The target is an NADPH-dependent FMN reductase-like domain-containing protein from Pseudomonadota, and the sequence shown may be one domain of it.

Target sequence: MAKLLVFSGSTRANSLNAKLAAAAAAIAQQQGADVTLINLADYPASIYNGDDETANGIPESIRQLKKIMAAHDGFIISSPEYNGHIPPLLSNTFSWASRAENDETGMVAYTGKKAAIMGASPGRLGGIRMLPRLRDTLAELGITVVPGFVTLPMATSAFADDGALTNEAAATSTHSLVQRLIASCNA

Starting design, a 67-residue minibinder: SREIENLKELIRLAERHLAAYLRQAEKEFKDGSISEKEYEGALKYGREFKKGIEESKKELEELEAAQ

Backbone model:
Amino acid sequence: MAKLLVFSGSTRANSLNAKLAAAAAAIAQQQGADVTLINLADYPASIYNGDDETANGIPESIRQLKKIMAAHDGFIISSPEYNGHIPPLLSNTFSWASRAENDETGMVAYTGKKAAIMGASPGRLGGIRMLPRLRDTLAELGITVVPGFVTLPMATSAFADDGALTNEAAATSTHSLVQRLIASCNA
Amino acid sequence: SREIENLKELIRLAERHLAAYLRQAEKEFKDGSISEKEYEGALKYGREFKKGIEESKKELEELEAAQ
């Protein structure tokens, strides 16, 4: 049974990407995955600075996040696009989670993991610039990103009151992406 | 102009994404990883995404005409 960790690149209230992450988590659960949905707001860290690390070590919140990431086979990440790129939240979280501590390599959260990536945007192209950049970032960390990432354009009206995707084609595409991730984790 | 060049690049990236997405869906259908219904869903998603590309191309034409 694939263990999947799901989160958004946004902690903003009513985030479109938090909604998409939750919808993907439900789809993965329906496909038999052991799913943990987290909010990165529960794992706060200052903007990474090597002087802070030298003085204080890795924040306890990041130690907890690293443990959770290390315990899962794969990730589903739904992220907004800011200025064509991944959000500062993701960049900062990944920077901190890559830091080694004691005898633990910094890559314990990443090495051998699989990922499916997604993006939701109010715009008509769904954040298309961010997703290749997120894929490249994850690949550099040693994560295998499954092919066929999903974009959800015009996302403001894309969710029912219960959180389900209202667009049948988007729901089907998300289902297929999650299938690929589960298959990759079981290979 | 920078606005025009940025929009051209966005359209190029979107077209590349759509082509790759459809290639992957066709591969999965042919190898049995997805059903016919799932494949038709992927084609529908591709058509909706293509509408966004066409709207962006119309915007580009309007910007170029205003130069």
């Amino acid at each position: 049974m694939a263990k999947l960790l799901v989160f958004s690149g946004s902690t903003r209230a009513n985030s479109l990407n938090a909604k998409l992450a939750a919808a993907a988590a439900a789809i993965a659960q329906q496909q038999g995955a052991d799913v943990t949905l987290i909010n990165l707001a529960d794992y706060p860290a200052s903007i990474y600075n090597g002087d802070d690390e030298t003085a204080n070590g890795i924040p306890e919140s990041i130690r907890q996040l690293k443990k959770i990431m290390a315990a899962h086979d794969g990730f589903i990440i739904s992220s907004p696009e800011y200025n064509g790129h991944i959000p500062p939240l993701l960049s900062n979280t990944f920077s901190w989670a890559s830091r080694a501590e004691n005898d633990e390599t910094g890559m314990v959260a990443y090495t051998g993991k699989k990922a499916a990536i997604m993006g939701a945007s109010p715009g008509r192209l769904g954040g298309i610039r961010m997703l290749p950049r997120l894929r490249d970032t994850l690949a550099e960390l040693g994560i295998t990103v499954v092919p066929g990432f999903v974009t959800l354009p015009m996302a403001t009206s894309a969710f029912a009151d219960d959180g389900a995707l209202t667009n049948e084609a988007a729901a089907t595409s998300t289902h297929s992406l999650v299938q690929r991730l589960i298959a990759s984790c079981n290979a | 102009s920078r606005e025009i060049e940025n929009l051209k690049e966005l359209i190029r990236l979107a077209e590349r994404h759509l082509a790759a997405y459809l290639r992957q869906a066709e591969k999965e259908f042919k190898d049995g990883s997805i059903s016919e219904k799932e494949y038709e869903g992927a084609l529908k998603y591709g058509r909706e995404f293509k509408k966004g590309i066409e709207e962006s191309k119309k915007e580009l034409e309007e910007l170029e005409a205003a130069q």

The site on the target spans a loop and helix from R124 to R133, a short strand with its flanking loops from P147 to P153, and a mostly helical stretch from N167 to R180. The binder faces it with two helices.

All structures here are computed, and the effects on binding are estimates that no experiment has tested. Each mutant is made from, and compared with, the best design so far, called the reference. Replacements are always in the binder.

## Mutant 1: G41M

G41, in helix 2, only grazes target A169 and T172. Does G41M lose or gain predicted affinity relative to the starting design?

Prediction: It gains affinity and becomes the reference. M41 lies against target E168, A169 and T172, probably filling space that glycine leaves empty.

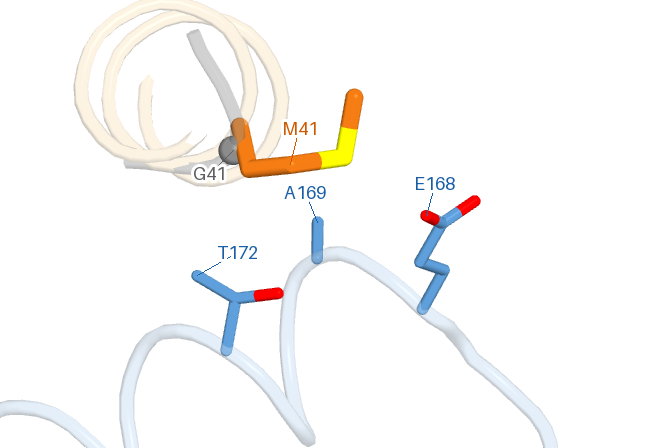
G41M beside target E168, A169 and T172, with the old side chain gray, the new one orange and target residues blue, as in every close-up. The close-ups each come from a single predicted structure, whose polar contacts are dashed; the description keeps to bonds found in a majority of the models.

## Mutant 2: L10Y

L10, in helix 1, rests against target L125, I128 and R129. How does predicted affinity change with L10Y?

Prediction: It holds about steady, and the reference stays. Y10 meets target R124, L125, I128 and P153 and hydrogen-bonds to T151. The binder shifts, gaining contacts through L7 and L13 but losing some through A14, H17 and Y21, so the changes may cancel.

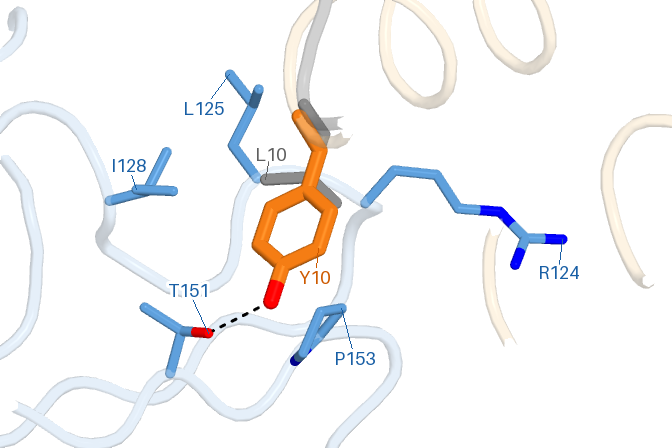
L10Y with target R124, L125, I128, T151 and P153, the old binder overlaid on the new pose.

## Mutant 3: K44Y

K44, in helix 2, touches target A169. Is K44Y expected to be favorable or unfavorable for binding?

Prediction: Strongly unfavorable. The mutant cannot be placed reliably on the target, so its contacts offer no explanation. A rigid ring may not fit where flexible lysine does.

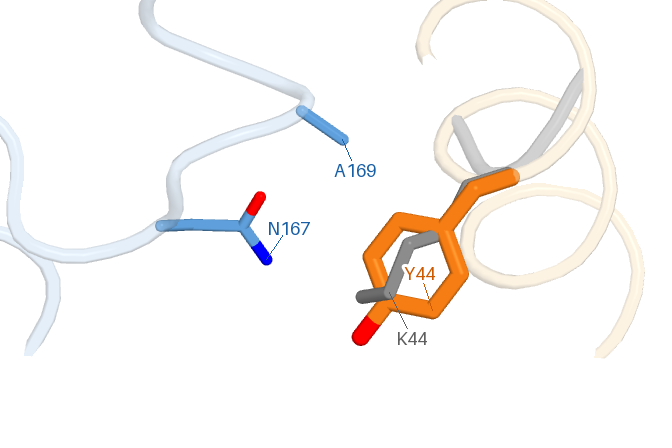
K44Y overlaid on the earlier pose, with target N167 and A169.

## Mutant 4: M41A/G52D

In helix 2, M41 covers target E168, A169 and T172, while G52 skims target R124 and L125. Is M41A/G52D modeled as a better, worse or equivalent binder?

Prediction: A far worse binder. A41 reaches only target T172. D52 meets target R124 and L125, binder E55 gains a salt bridge to R124, and binder Y21 reaches target G148. Lost methionine packing, crowding at position 52, or both could be responsible.

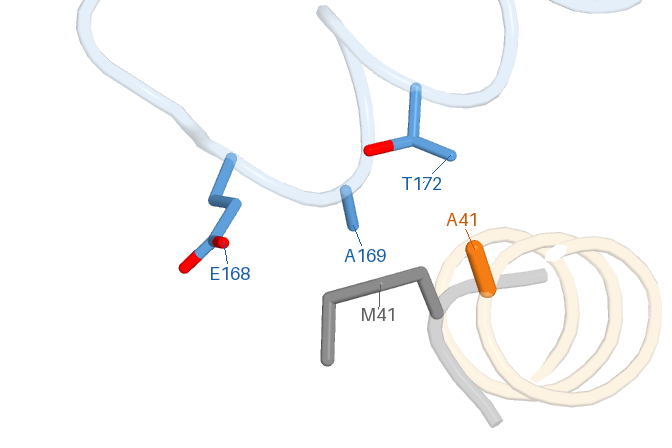
M41A with target E168, A169 and T172.

## Mutant 5: M41S

M41 spans target E168, A169 and T172. Would one anticipate M41S to bind better or less well than the reference?

Prediction: Weaker binding is anticipated. S41 touches and hydrogen-bonds to target T172, which apparently cannot make up for methionine's broader coverage.

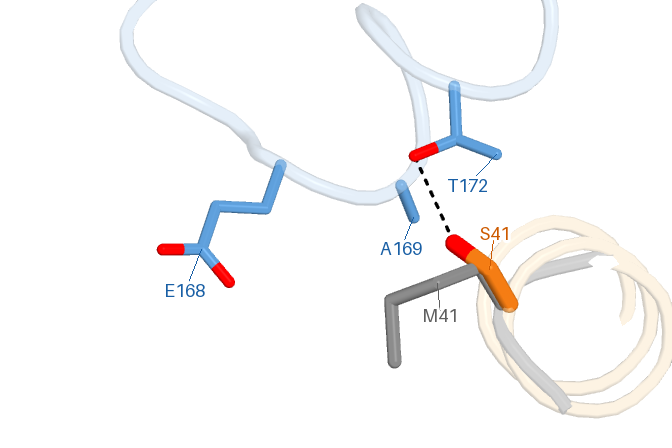
M41S with target E168, A169 and T172.

## Mutant 6: A14S

A14, in helix 1, sits against target L125. Should A14S be considered an upgrade or a downgrade?

Prediction: A downgrade. S14 keeps the contact, but its hydroxyl probably suits this close, nonpolar spot poorly.

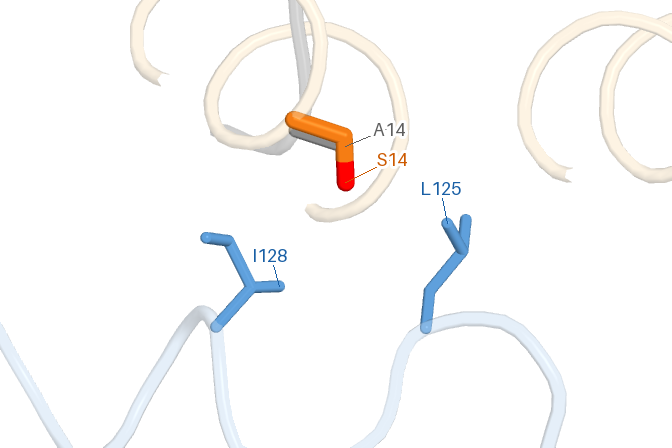
A14S with target L125 and I128.

## Mutant 7: E55V/E59L

In helix 2, E55 lies against target R124, and E59 forms a salt bridge with it. Does E55V/E59L lose or gain predicted affinity?

Prediction: It loses a great deal, and no dependable bound arrangement emerges. Removing negative charge beside the arginine is a plausible cause, though the replacements' effects cannot be separated.

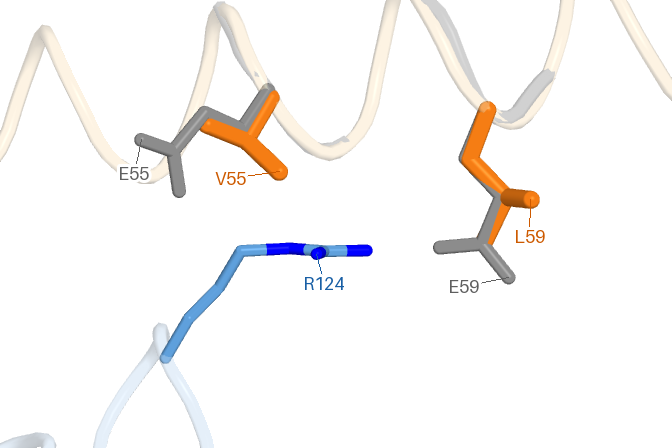
E55V/E59L overlaid on the earlier pose, with target R124.

## Mutant 8: A14L

The methyl group of binder A14 touches target L125. What happens to predicted affinity with A14L?

Prediction: It falls sharply, and the binder's placement becomes uncertain. Together with A14S, this suggests a spot for a side chain that is both small and nonpolar.

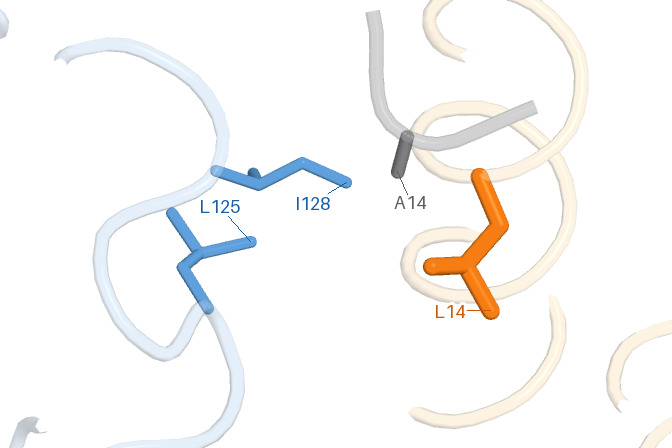
A14L with target L125 and I128.

## Mutant 9: E9Q/Y45D

E9, in helix 1, forms a salt bridge with target R133. Y45, in helix 2, hydrogen-bonds to target T151, including its backbone. Is E9Q/Y45D expected to favor or disfavor binding?

Prediction: It strongly disfavors binding, leaving no trustworthy model of the complex. Aspartate lacks tyrosine's reach and glutamine cannot form the salt bridge, so either could contribute.

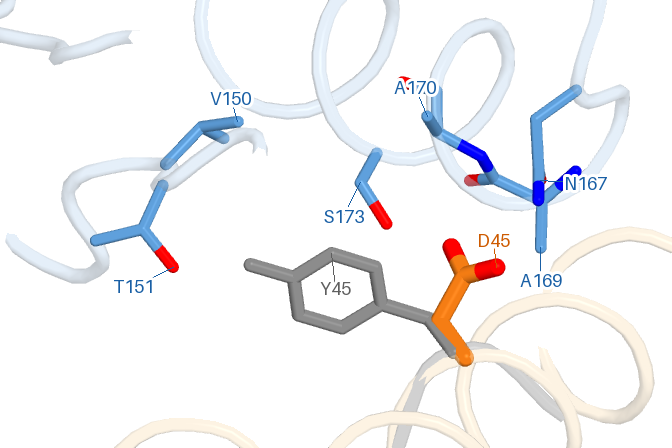
Y45D overlaid on the earlier pose, with target V150, T151, N167, A169, A170 and S173.

## Mutant 10: L13F

L13, in helix 1, contacts target R129. Does L13F give a better, worse or equivalent predicted binder?

Prediction: A better binder, and L13F joins G41M in the reference. F13 extends across target R129, P132 and R133, where its ring probably suits the proline and the arginines' hydrocarbon stems. Binder E9 gains a salt bridge to target R129, and binder F49 reaches target T151, while binder Y45 keeps only its backbone bond to that threonine.

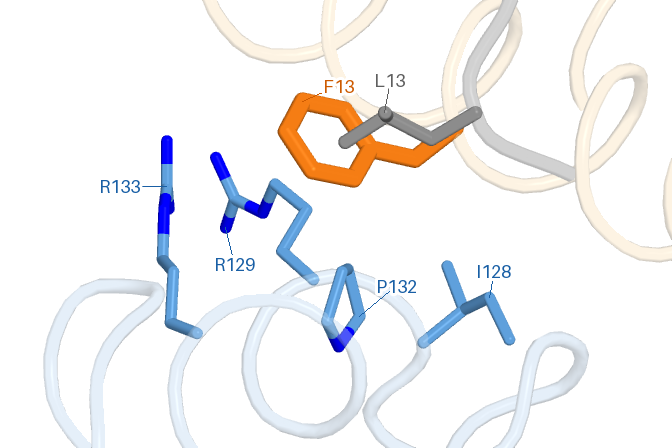
L13F with target I128, R129, P132 and R133.

## Mutant 11: G52F

Binder G52 makes only glancing contact with target R124 and L125. Would one anticipate stronger or weaker binding from G52F?

Prediction: Much weaker binding is anticipated, with no clear placement on the target. There may be little room for a side chain here, which would also fit M41A/G52D.

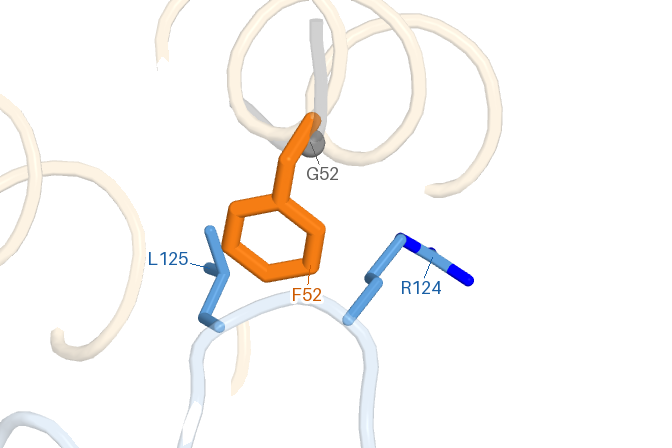
G52F overlaid on the earlier pose, with target R124 and L125.

## Mutant 12: E38W/F49W

In helix 2, E38 touches target T172, and F49 nestles among target L125, I128, T151 and P153. Is E38W/F49W a downgrade, an upgrade or a lateral move?

Prediction: A large downgrade. W38 adds target H175 and Q179, W49 keeps phenylalanine's partners, and binder F13 trades target R133 for I128. These contacts do not explain the drop, and neither replacement can be singled out.

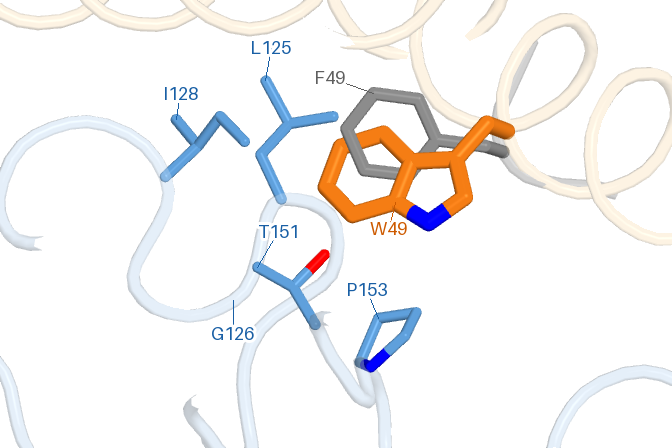
F49W with target L125, G126, I128, T151 and P153.

## Mutant 13: F49W/I53L

F49 contacts target L125, I128, T151 and P153, while I53, a turn along helix 2, just brushes L125. Does F49W/I53L gain or lose predicted affinity?

Prediction: It loses heavily. W49 hydrogen-bonds to target T151 but leaves P153, L53 stays peripheral, and binder F13 adds target I128. Both mutants containing F49W fare badly, suggesting that tryptophan is too bulky, though it is not tested alone.

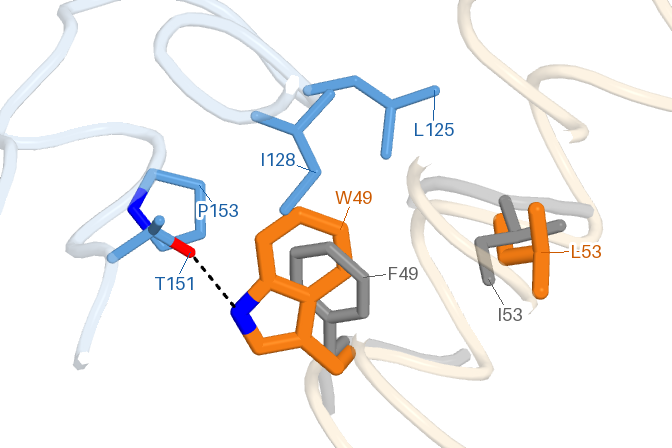
F49W/I53L with target L125, I128, T151 and P153.

## Mutant 14: H17Y/A65K

H17, in helix 1, leans on target I128 and F149. A65, in helix 2, has no lasting target contact. How does predicted affinity respond to H17Y/A65K?

Prediction: It rises, and both replacements enter the reference. Y17 keeps histidine's partners, adds target V150 and T151, and hydrogen-bonds to the T151 backbone, while binder F49 loses target I128. K65 makes no consistent contact, so tyrosine's reach to the strand is a plausible explanation, but no mutant isolates it.

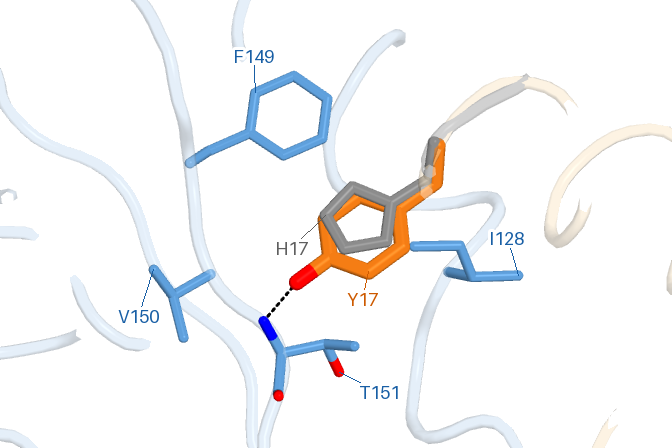
H17Y with target I128, F149, V150 and T151.

## Mutant 15: E48K

E48, in helix 2, hydrogen-bonds to target N167. Is E48K favorable or unfavorable for modeled binding?

Prediction: Highly unfavorable. K48 scarcely reaches the asparagine, and lysine's inability to accept a hydrogen bond as glutamate does may matter. Binder Y17 also loses target V150, and binder F49 exchanges target P153 for I128.

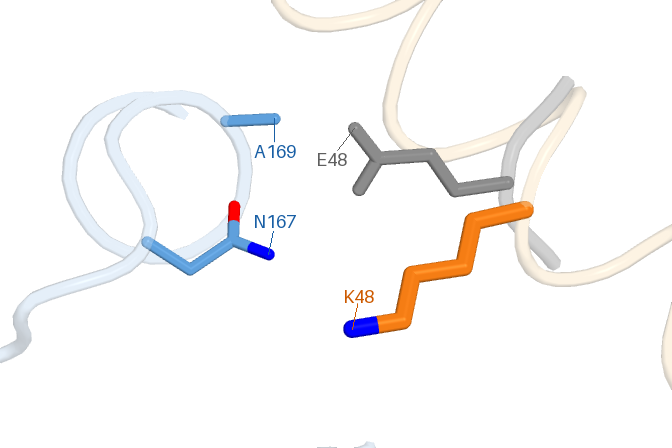
E48K with target N167 and A169.

## Mutant 16: E48Q

The reference retains E48 and its hydrogen bond to target N167. Is E48Q predicted to be a better, worse or equivalent binder?

Prediction: A worse binder, by less than E48K. Q48 keeps the bond, so the charged carboxylate may be the better partner. Binder Y17 loses target V150 but bonds to the target F149 backbone, and binder F49 regains target I128.

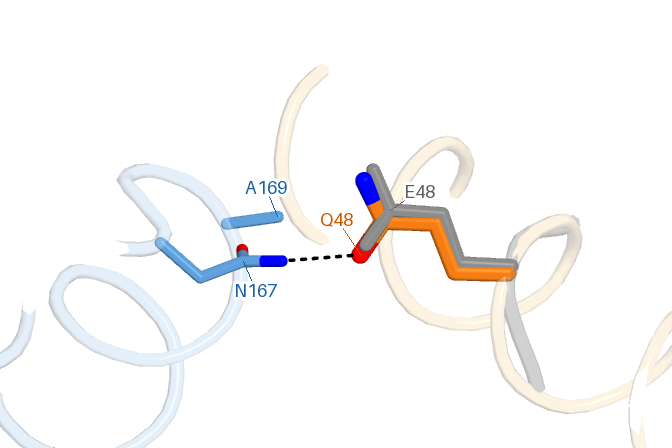
E48Q with target N167 and A169.

## Mutant 17: Y45H/E55Q

Binder Y45 touches target V150 and A169 and hydrogen-bonds to the T151 backbone, while binder E55 lies against target R124. Would one anticipate tighter or weaker binding from Y45H/E55Q?

Prediction: Far weaker binding is anticipated. H45 keeps the backbone bond and meets target A169, A170 and S173, but not V150. Q55 gains a hydrogen bond to target R124, as does binder Y17 to the target F149 backbone, yet binder F13, Y17 and Y21 all lose some packing. The smaller ring, the lost charge, or both may be responsible.

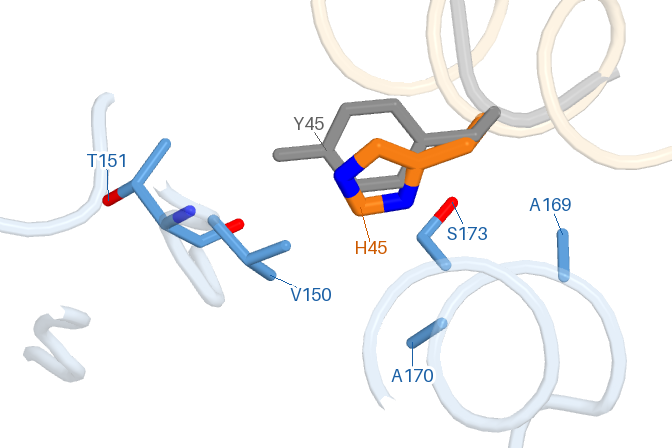
Y45H with target V150, T151, A169, A170 and S173.

## Mutant 18: S56D

S56, in helix 2, hydrogen-bonds to target R124. Should S56D count as an upgrade or a downgrade?

Prediction: A downgrade. D56 forms a salt bridge with the arginine, while binder Y17 loses target V150 and bonds to the target F149 backbone. The contacts give no clear reason, though another acid near binder E55 and E59 may bring repulsion.

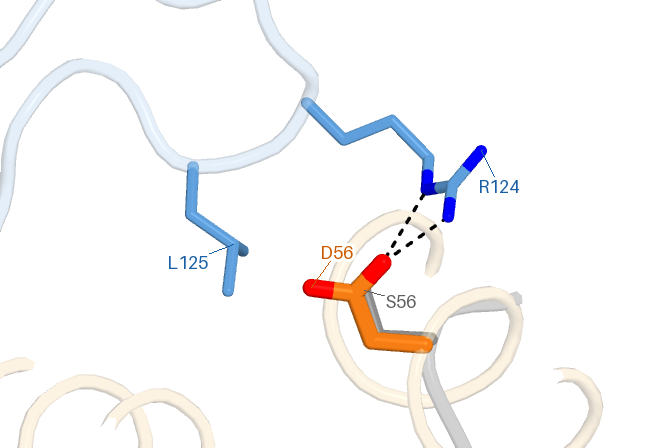
S56D with target R124 and L125.

## What the target wants

The best design overall is L13F/H17Y/G41M/A65K. It is predicted to bind far better than the starting design, with a confidently modeled interface.

Final sequence: SREIENLKELIRFAERYLAAYLRQAEKEFKDGSISEKEYEMALKYGREFKKGIEESKKELEELEKAQ

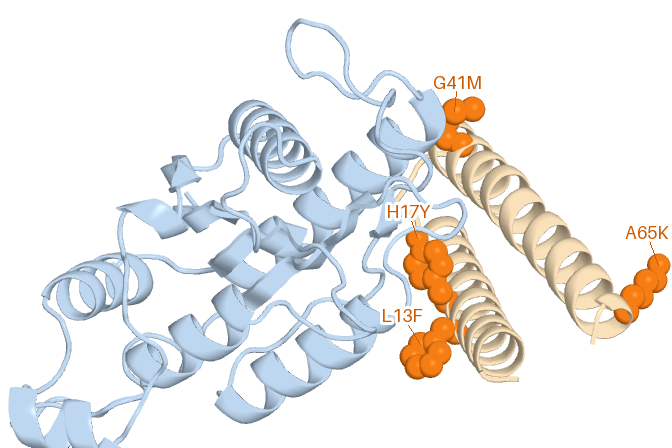
The whole final complex, with the target pale blue, the binder pale orange and the side chains of L13F/H17Y/G41M/A65K as orange spheres.

The predictions favor an aromatic center on the binder: phenylalanine at 13 against target R129, P132 and R133, tyrosines at 17 and 45 reaching the target T151 backbone, and phenylalanine at 49 beside target L125 and P153. They also favor a long nonpolar side chain, methionine, at 41 against target E168, A169 and T172. Next to target L125, small residues do best, with alanine at binder position 14 and glycine at 52.

Around that center, the predictions favor keeping binder E48 for target N167, binder K44 beside target A169, and binder E55, S56 and E59 around target R124. The preferences at 17, 45, 49, 55 and 59 rest on paired replacements and are less certain.

The predictions argue against bulk at binder positions 14 and 52, a hydroxyl at 14, a short side chain at 41, tyrosine at 44, losing the acid at 48, adding one at 56, and probably tryptophan at 49. An added hydrogen bond or salt bridge does not by itself ensure better predicted binding, especially when packing is lost with it.